# Minibinder mutants against an IS200/IS605 family transposase from Bacteroides sp.

Target sequence: MSKVNALYHIVFCTKRRELTIPEALKNDLYRFIWSIIKDANCKLLRIGGIPNHIHMLVSLHPSIALSDLMRLIKTNTSNWMNNNPQFMHFQGWASEYFATTVSPESKDKVINYIMNQEEHHLHKPFDQELDEVFEAALLTLHPNDLK

Starting binder: QSFEEIKAEVLSPEFFSRMKQAIRDYVRTGDEERMHRTLNEAAAALLHLALAAEDEGDPELTGRIYPLLDLVIDLFFRAMDEGRERRQ

Predicted starting complex, target first:
Amino acid sequence: MSKVNALYHIVFCTKRRELTIPEALKNDLYRFIWSIIKDANCKLLRIGGIPNHIHMLVSLHPSIALSDLMRLIKTNTSNWMNNNPQFMHFQGWASEYFATTVSPESKDKVINYIMNQEEHHLHKPFDQELDEVFEAALLTLHPNDLK
Amino acid sequence: QSFEEIKAEVLSPEFFSRMKQAIRDYVRTGDEERMHRTLNEAAAALLHLALAAEDEGDPELTGRIYPLLDLVIDLFFRAMDEGRERRQ
């Protein structure tokens, strides 16, 4: 039987969403992540993000589980960043990540989405942030029908 | 399932109310598995709706859904921090 790679859109984040990936160093980190993915027989199709989020599109080889790849990435990047004084503010990754499969036909659309990441963190109480996100969600569907 | 059916299901008050409730329940109780499952399903649904809207040639809808997807993903990470902070 043929083995078929699965495409994943993956998002992971620094602990507490702290802005601890310096812009001047992000490409060094992304290149290091690329080398980890390549050594795991996977293919990094696109990586991008902001100082606290990383988005990736990855072709996952069927010989490795996604959770094992993510553990490898988080462990190796944490070790590398902790031993590099230029990442002195980095305090670790959040343990959670988002991932969903992407069809091959959607590859270019997801690459474009990854390339256009913007910061939108605001200092506000949690309940206020939650309510504002859901008010925005309801207005998105039916602007004139939502109260 | 047709595009219009997916759109009606995903962009509905019921869909967002379930997501909001799952986040609040996690902050109160620490049920990470349920929140992970709910938010992964929500983010996947929003992404796939945005991709389908691009196939339909609806840039107004795609322009509304992608920012919402970003906010939902970001809110997920905020909620995890909030729940842990409260249960420390």

All structures and binding effects described here were predicted by computation, and none is an experimental result.

## 1. H36N and L39M

The H36N/L39M mutant was predicted to be beneficial and became the working design. In the binder's third helix, His36 had rested against target Glu96 and Leu39 against target Phe98. Asn36 made no lasting contact, and Met39 only grazed Phe98. These local losses did not explain the improvement, which may have come from new hydrogen bonds between the backbone of binder Lys7 and Leu11 and target His142.

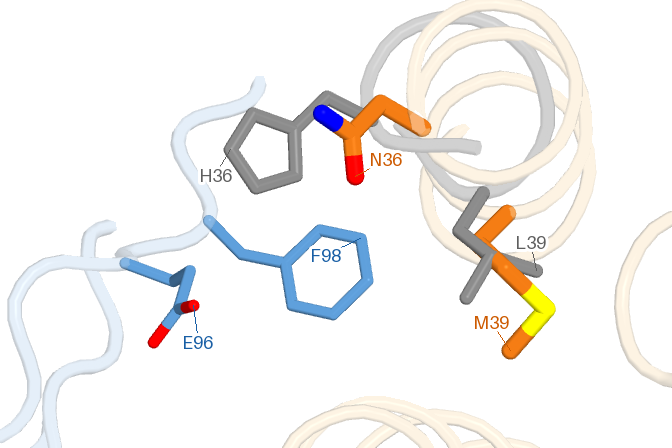
H36N and L39M near target Glu96 and Phe98, with old side chains in gray, new ones in orange and target residues in blue. Only one of the repeated predictions is pictured each time, with dashes for its possible hydrogen bonds; a bond that most other predictions lack is treated as absent in the text.

## 2. I23Q and E54I

Predicted affinity was much lower with I23Q and E54I, and the working design was kept. Binder Ile23, in the second helix, had packed against target Phe126 and Leu130, while Glu54, in the third, had lain against target Lys109. The mutant could not be placed reliably on the target. A polar amide on a hydrophobic patch and a lost negative charge beside a lysine were both plausible causes.

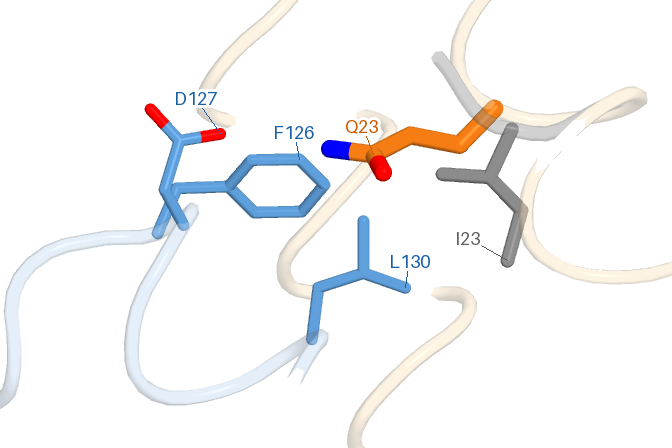
I23Q, overlaid on the earlier design's pose, with target Phe126, Asp127 and Leu130.

## 3. F77E and E82N

F77E with E82N was predicted to be very harmful and was dropped. Phe77, in the binder's fourth helix, had filled a pocket lined by target Val11, Phe12, Cys13, Arg17 and His53, and Glu82 had touched target Phe126. No dependable bound structure emerged. Burying a carboxylate in place of the ring was the likelier problem, although the two mutations were not separated.

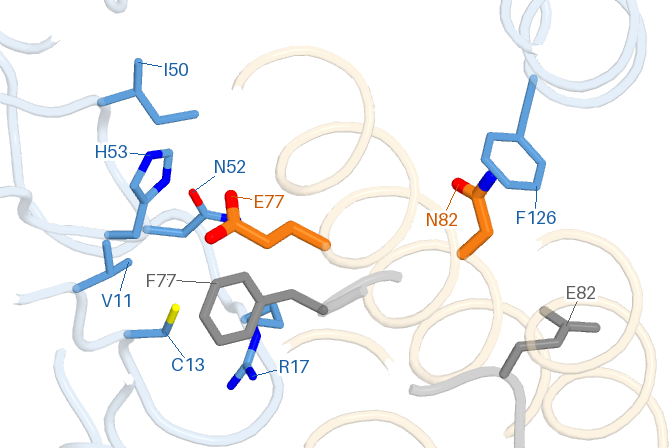
F77E and E82N with target Val11, Cys13, Arg17, His53 and Phe126.

## 4. F16V and E82I

Combining F16V and E82I lowered predicted affinity, so neither was kept. From the second helix, binder Phe16 had spanned target Phe134, Ala137 and Leu141. The smaller valine reached Phe134 and Leu138 instead, and binder Lys7 lost its hold on target Leu141 and His142. Ile82 met target Phe126 as the glutamate had, which suggested that the lost aromatic bulk mattered more.

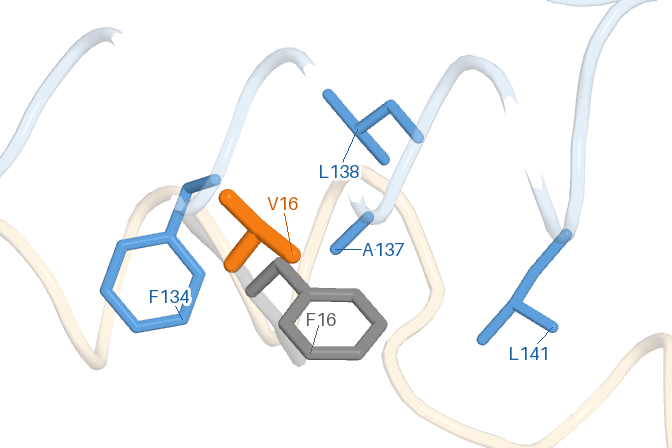
F16V with target Phe134, Ala137, Leu138 and Leu141.

## 5. R64E and R78D

The charge reversals R64E and R78D were predicted to be deleterious and were discarded. Binder position 64, in the fourth helix, only brushed target Thr140 before and after. Arg78 had formed a salt bridge with target Glu129 and a hydrogen bond to the backbone of target Lys124. Asp78 paired with target Arg17 instead, but also brought a negative charge close to Glu129, which may have offset that gain.

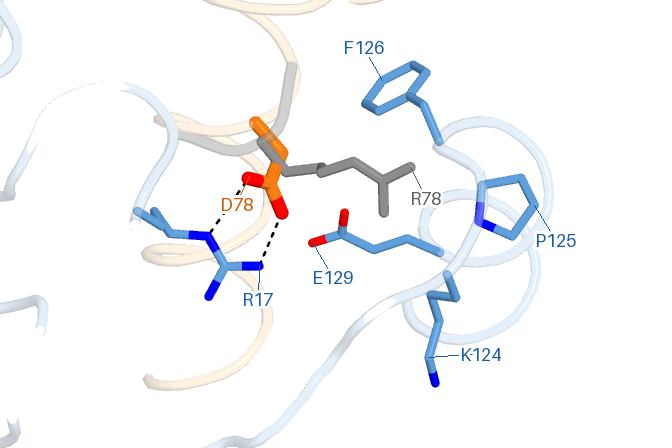
R78D with target Arg17, Lys124, Phe126 and Glu129.

## 6. F76Y and R84Q

For F76Y with R84Q, predicted affinity fell, and the working design stood. Binder Phe76 had packed against target Glu96 and Phe98, whereas the more polar tyrosine left Phe98 and scarcely reached Glu96. Near the end of the same helix, uncharged Gln84 could not replace the salt bridge from Arg84 to Glu96. Either loss could have loosened this side of the interface.

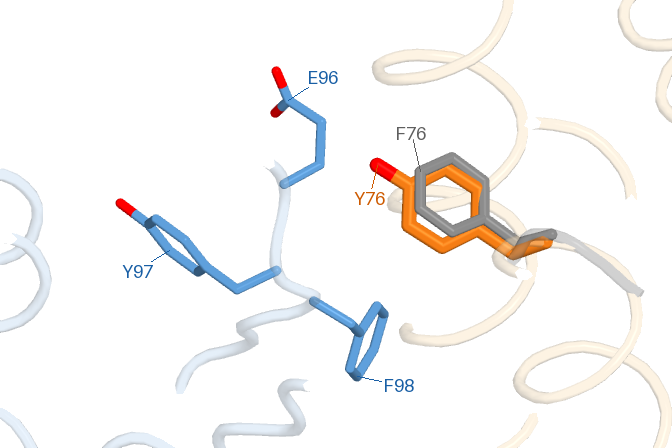
F76Y with target Glu96, Tyr97 and Phe98.

## 7. R24N and V27S

R24N and V27S together were predicted to be harmful and were not adopted. In the binder's second helix, Arg24 had lain across target Leu130 and paired with target Asp131, and Val27 had covered target Phe126. Neither replacement held a contact. Short polar side chains apparently lacked the reach, charge and hydrophobic surface that this target helix favored.

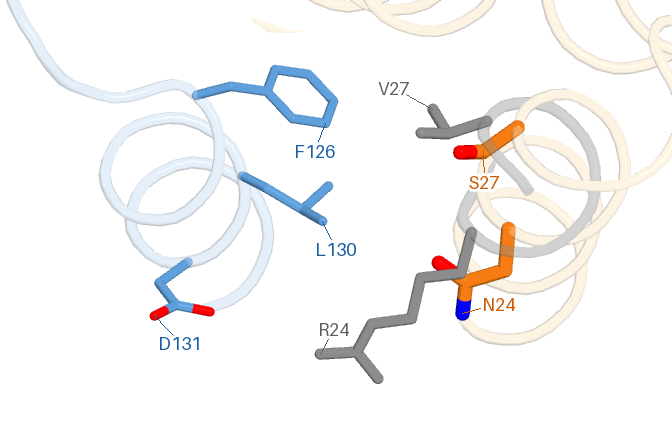
R24N and V27S with target Phe126, Leu130 and Asp131.

## 8. R24F and R78F

The mutant carrying R24F and R78F was predicted to be strongly deleterious and was set aside. Binder Phe24 found no stable partner, giving up target Leu130 and Asp131. Phe78 still packed against target Arg17 and Phe126, but could not bond to target Lys124 or Glu129. Removing two salt bridges to the same acidic helix may have been costly, though the share of each mutation was unknown.

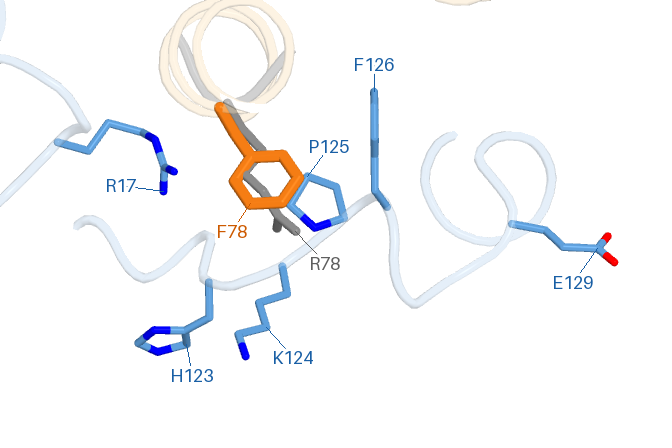
R78F with target Arg17, Lys124, Phe126 and Glu129.

## 9. A44V and D55K

With A44V and D55K, both in the binder's third helix, predicted affinity was lower, and the pair was dropped. Val44 packed more fully against target Thr100 than the alanine had, but binder Asn40 lost target Phe98 and Leu47 lost Thr100. Lys55 gave up the aspartate's salt bridge to target Lys109, as expected for a like charge. Binder Glu54 took over that pairing, apparently without making up for the losses.

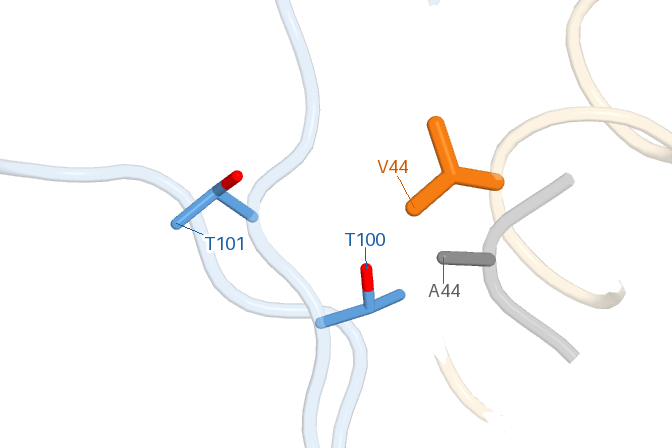
A44V with target Thr100 and Thr101.

## 10. L71M and F77I

L71M plus F77I was predicted to be harmful, leaving the working design unchanged. Binder Met71 kept the leucine's contact with target Val133 and added target Ala136. Ile77 retained target Cys13, Arg17 and His53, but no longer reached Val11, Phe12, Glu96 or Tyr97. Hydrophobicity alone seemed insufficient here, since the branched side chain left part of the pocket unfilled.

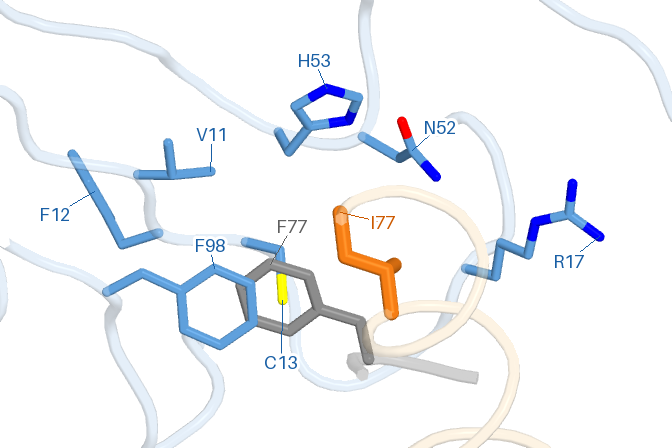
F77I with target Val11, Phe12, Cys13, Arg17 and His53.

## 11. A8G and I23V

A8G and I23V were predicted to be helpful, and this mutant became the working design. Gly8, in the binder's first helix, only skimmed target His142, as the alanine had. Val23 preserved the packing against target Phe126 and Leu130. Elsewhere, binder Lys7 gained a hydrogen bond to the backbone of target Leu141, and Leu75 reached Phe126. The smaller residues may have let their neighbors settle closer, but neither mutation was tested alone.

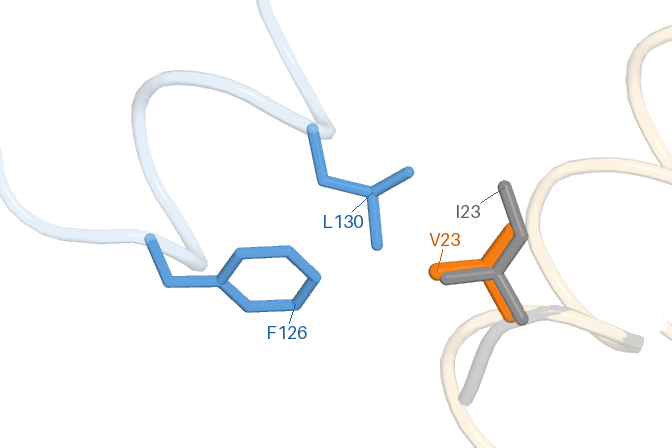
I23V with target Phe126 and Leu130.

## 12. L47Y and G57A

Introducing L47Y and G57A gave lower predicted affinity, and neither was retained. Binder Leu47, in the third helix, had packed against target His9. The tyrosine hydrogen-bonded to His9 and also reached target Thr100 and Tyr113, yet binder Leu51 lost target Val110, perhaps displaced by the larger ring. Position 57 made no steady contact either way, though losing a loop glycine could have strained the binder.

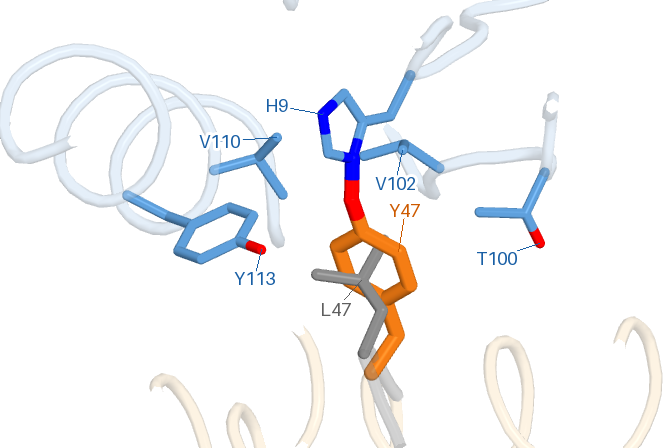
L47Y with target His9, Thr100, Val110 and Tyr113.

## 13. E4R and R78L

E4R with R78L was predicted to be neutral, so the working design stayed in place. Binder position 4 had no steady target partner with either charge. Leu78 lost the arginine's bonds to target Lys124 and Glu129, but packed against target Arg17, Leu122, Phe126 and Glu129. Added packing and relief of the repulsion from Arg17 may have balanced the loss, suggesting that this salt bridge was replaceable.

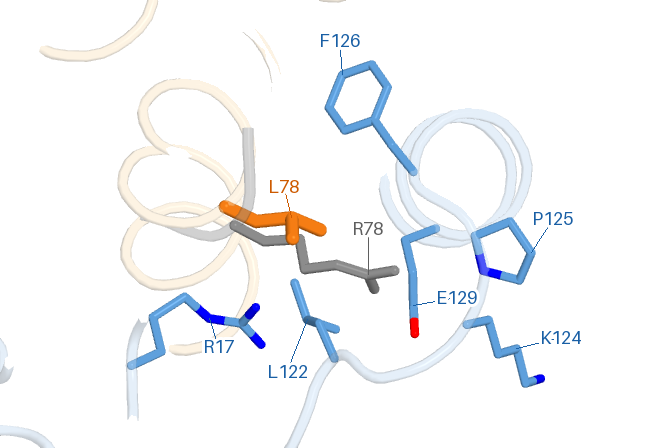
R78L with target Arg17, Leu122, Phe126 and Glu129.

## 14. K20A and E56D

Predicted affinity dropped sharply with K20A and E56D, and both were discarded. Ala20, in the binder's second helix, still touched target Leu130 and Phe134 but lacked the lysine's salt bridge to target Asp131. Binder Lys7 also came away from target Leu141 and His142. Position 56 had no lasting target contact in either form, making the loss of Lys20 the more likely cause.

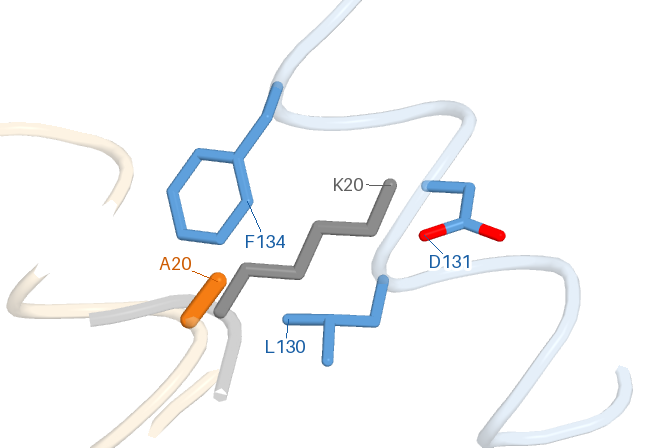
K20A with target Leu130, Asp131 and Phe134.

## 15. L11F and L47Y

The L11F/L47Y mutant was predicted to be highly deleterious and was not kept. Phe11, in a binder loop, reproduced the leucine's contacts with target Leu141 and His142. Tyr47 again hydrogen-bonded to target His9 while binder Leu51 lost target Val110, and this time Val23 also lost target Phe126. The bulkier residues may have shifted the fit, but the contacts did not explain the size of the drop.

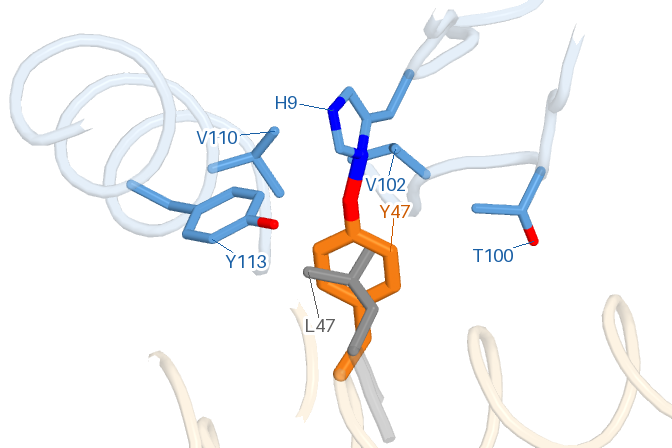
L47Y with target His9, Thr100, Val110 and Tyr113.

## 16. K20A and L46K

Pairing K20A with L46K was predicted to be severely harmful, and the working design remained. Binder Lys20 had bridged to target Asp131, whereas Leu46, in the third helix, had only grazed target Leu141. The mutant had no credible binding position. This second large drop with K20A supported a role for Lys20, although a charge at position 46 could also have disturbed the binder's own packing.

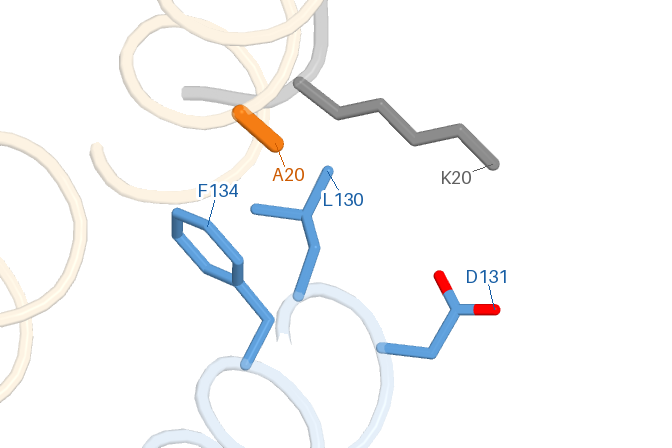
K20A with target Leu130, Asp131 and Phe134.

## 17. H48T and D55E

H48T and D55E reduced predicted affinity and were left out. Binder His48 had hydrogen-bonded to the backbone of target Thr101, a contact the shorter threonine did not make. Glu55 kept the negative charge but hardly met target Lys109, so the salt bridge was lost. These polar contacts of the third helix appeared to depend on side-chain length as well as chemistry.

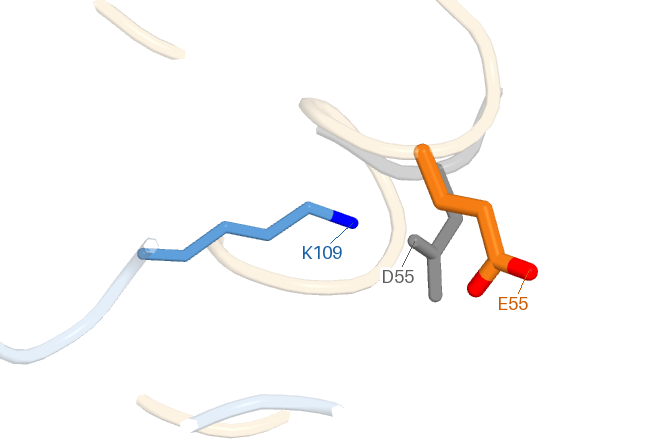
D55E with target Lys109.

## 18. E54I and E82L

Together, E54I and E82L were predicted to be very deleterious and were not carried forward. The binder's two glutamates had lain against target Lys109 and Phe126, respectively, and without them the complex could not be modelled with confidence. Both mutants containing E54I behaved this way, whereas isoleucine at position 82 had still allowed a bound structure. That pointed toward position 54 without isolating it.

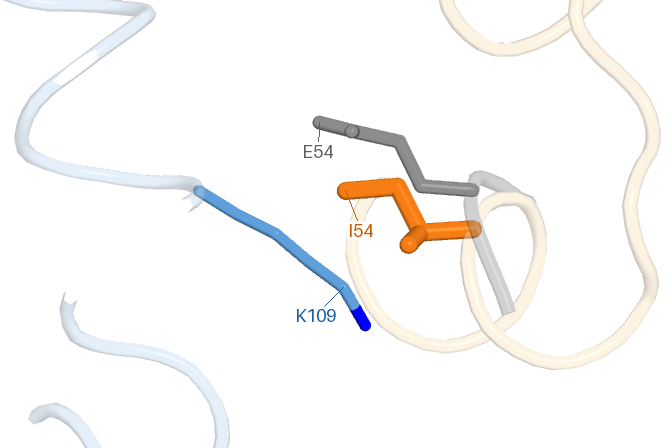
E54I, overlaid on the earlier design's pose, with target Lys109.

## 19. L68A and F77Y

Much lower predicted affinity followed L68A and F77Y, and the working design was retained. Binder Leu68, in the fourth helix, had packed against target Ala136, Ala137, Thr140 and Leu141, all of which the alanine lost. Tyr77 hydrogen-bonded to target Arg17 and the backbone of target Glu96, but left target Val11, Phe12 and His53. The new polar bonds apparently could not compensate for the packing lost at both sites.

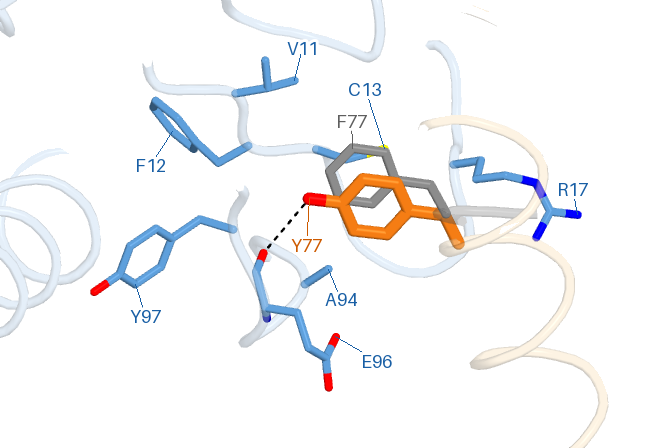
F77Y with target Val11, Phe12, Cys13, Arg17 and Glu96.

## The final design

The best design was the mutant from trial 11, carrying A8G, I23V, H36N and L39M. Its predicted affinity was much higher than that of the starting binder, and its interface was modelled with confidence.

Final binder: QSFEEIKGEVLSPEFFSRMKQAVRDYVRTGDEERMNRTMNEAAAALLHLALAAEDEGDPELTGRIYPLLDLVIDLFFRAMDEGRERRQ

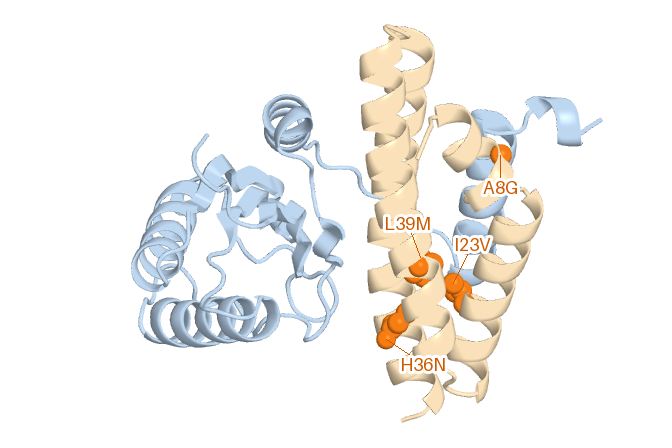
The whole final complex, with the target in pale blue, the binder in pale orange and side chains that differ from the start as orange spheres.

## What the target wants from a binder

Because mutations came in pairs, preferences at single positions were inferences. The predictions favored phenylalanine at binder position 77, in the pocket around target Val11, Cys13 and His53, and at position 76 against target Phe98. They also favored hydrophobic cover from binder Phe16, Val23, Val27 and Leu68 along the target surface from Phe126 to Leu141. Both improvements added hydrogen bonds from the binder's N-terminal region to target Leu141 or His142.

Among polar contacts, the predictions favored binder Lys20 and Arg24 facing target Asp131, Glu54 and Asp55 facing target Lys109, His48 at the backbone of target Thr101, and Arg84 facing target Glu96. Binder position 78 accommodated arginine or leucine.

Changes to avoid, on these predictions, were replacing binder Phe77, shortening Lys20, putting isoleucine at position 54, enlarging Leu47 to tyrosine, and placing polar side chains against target Phe126 and Leu130 at positions 23 and 27.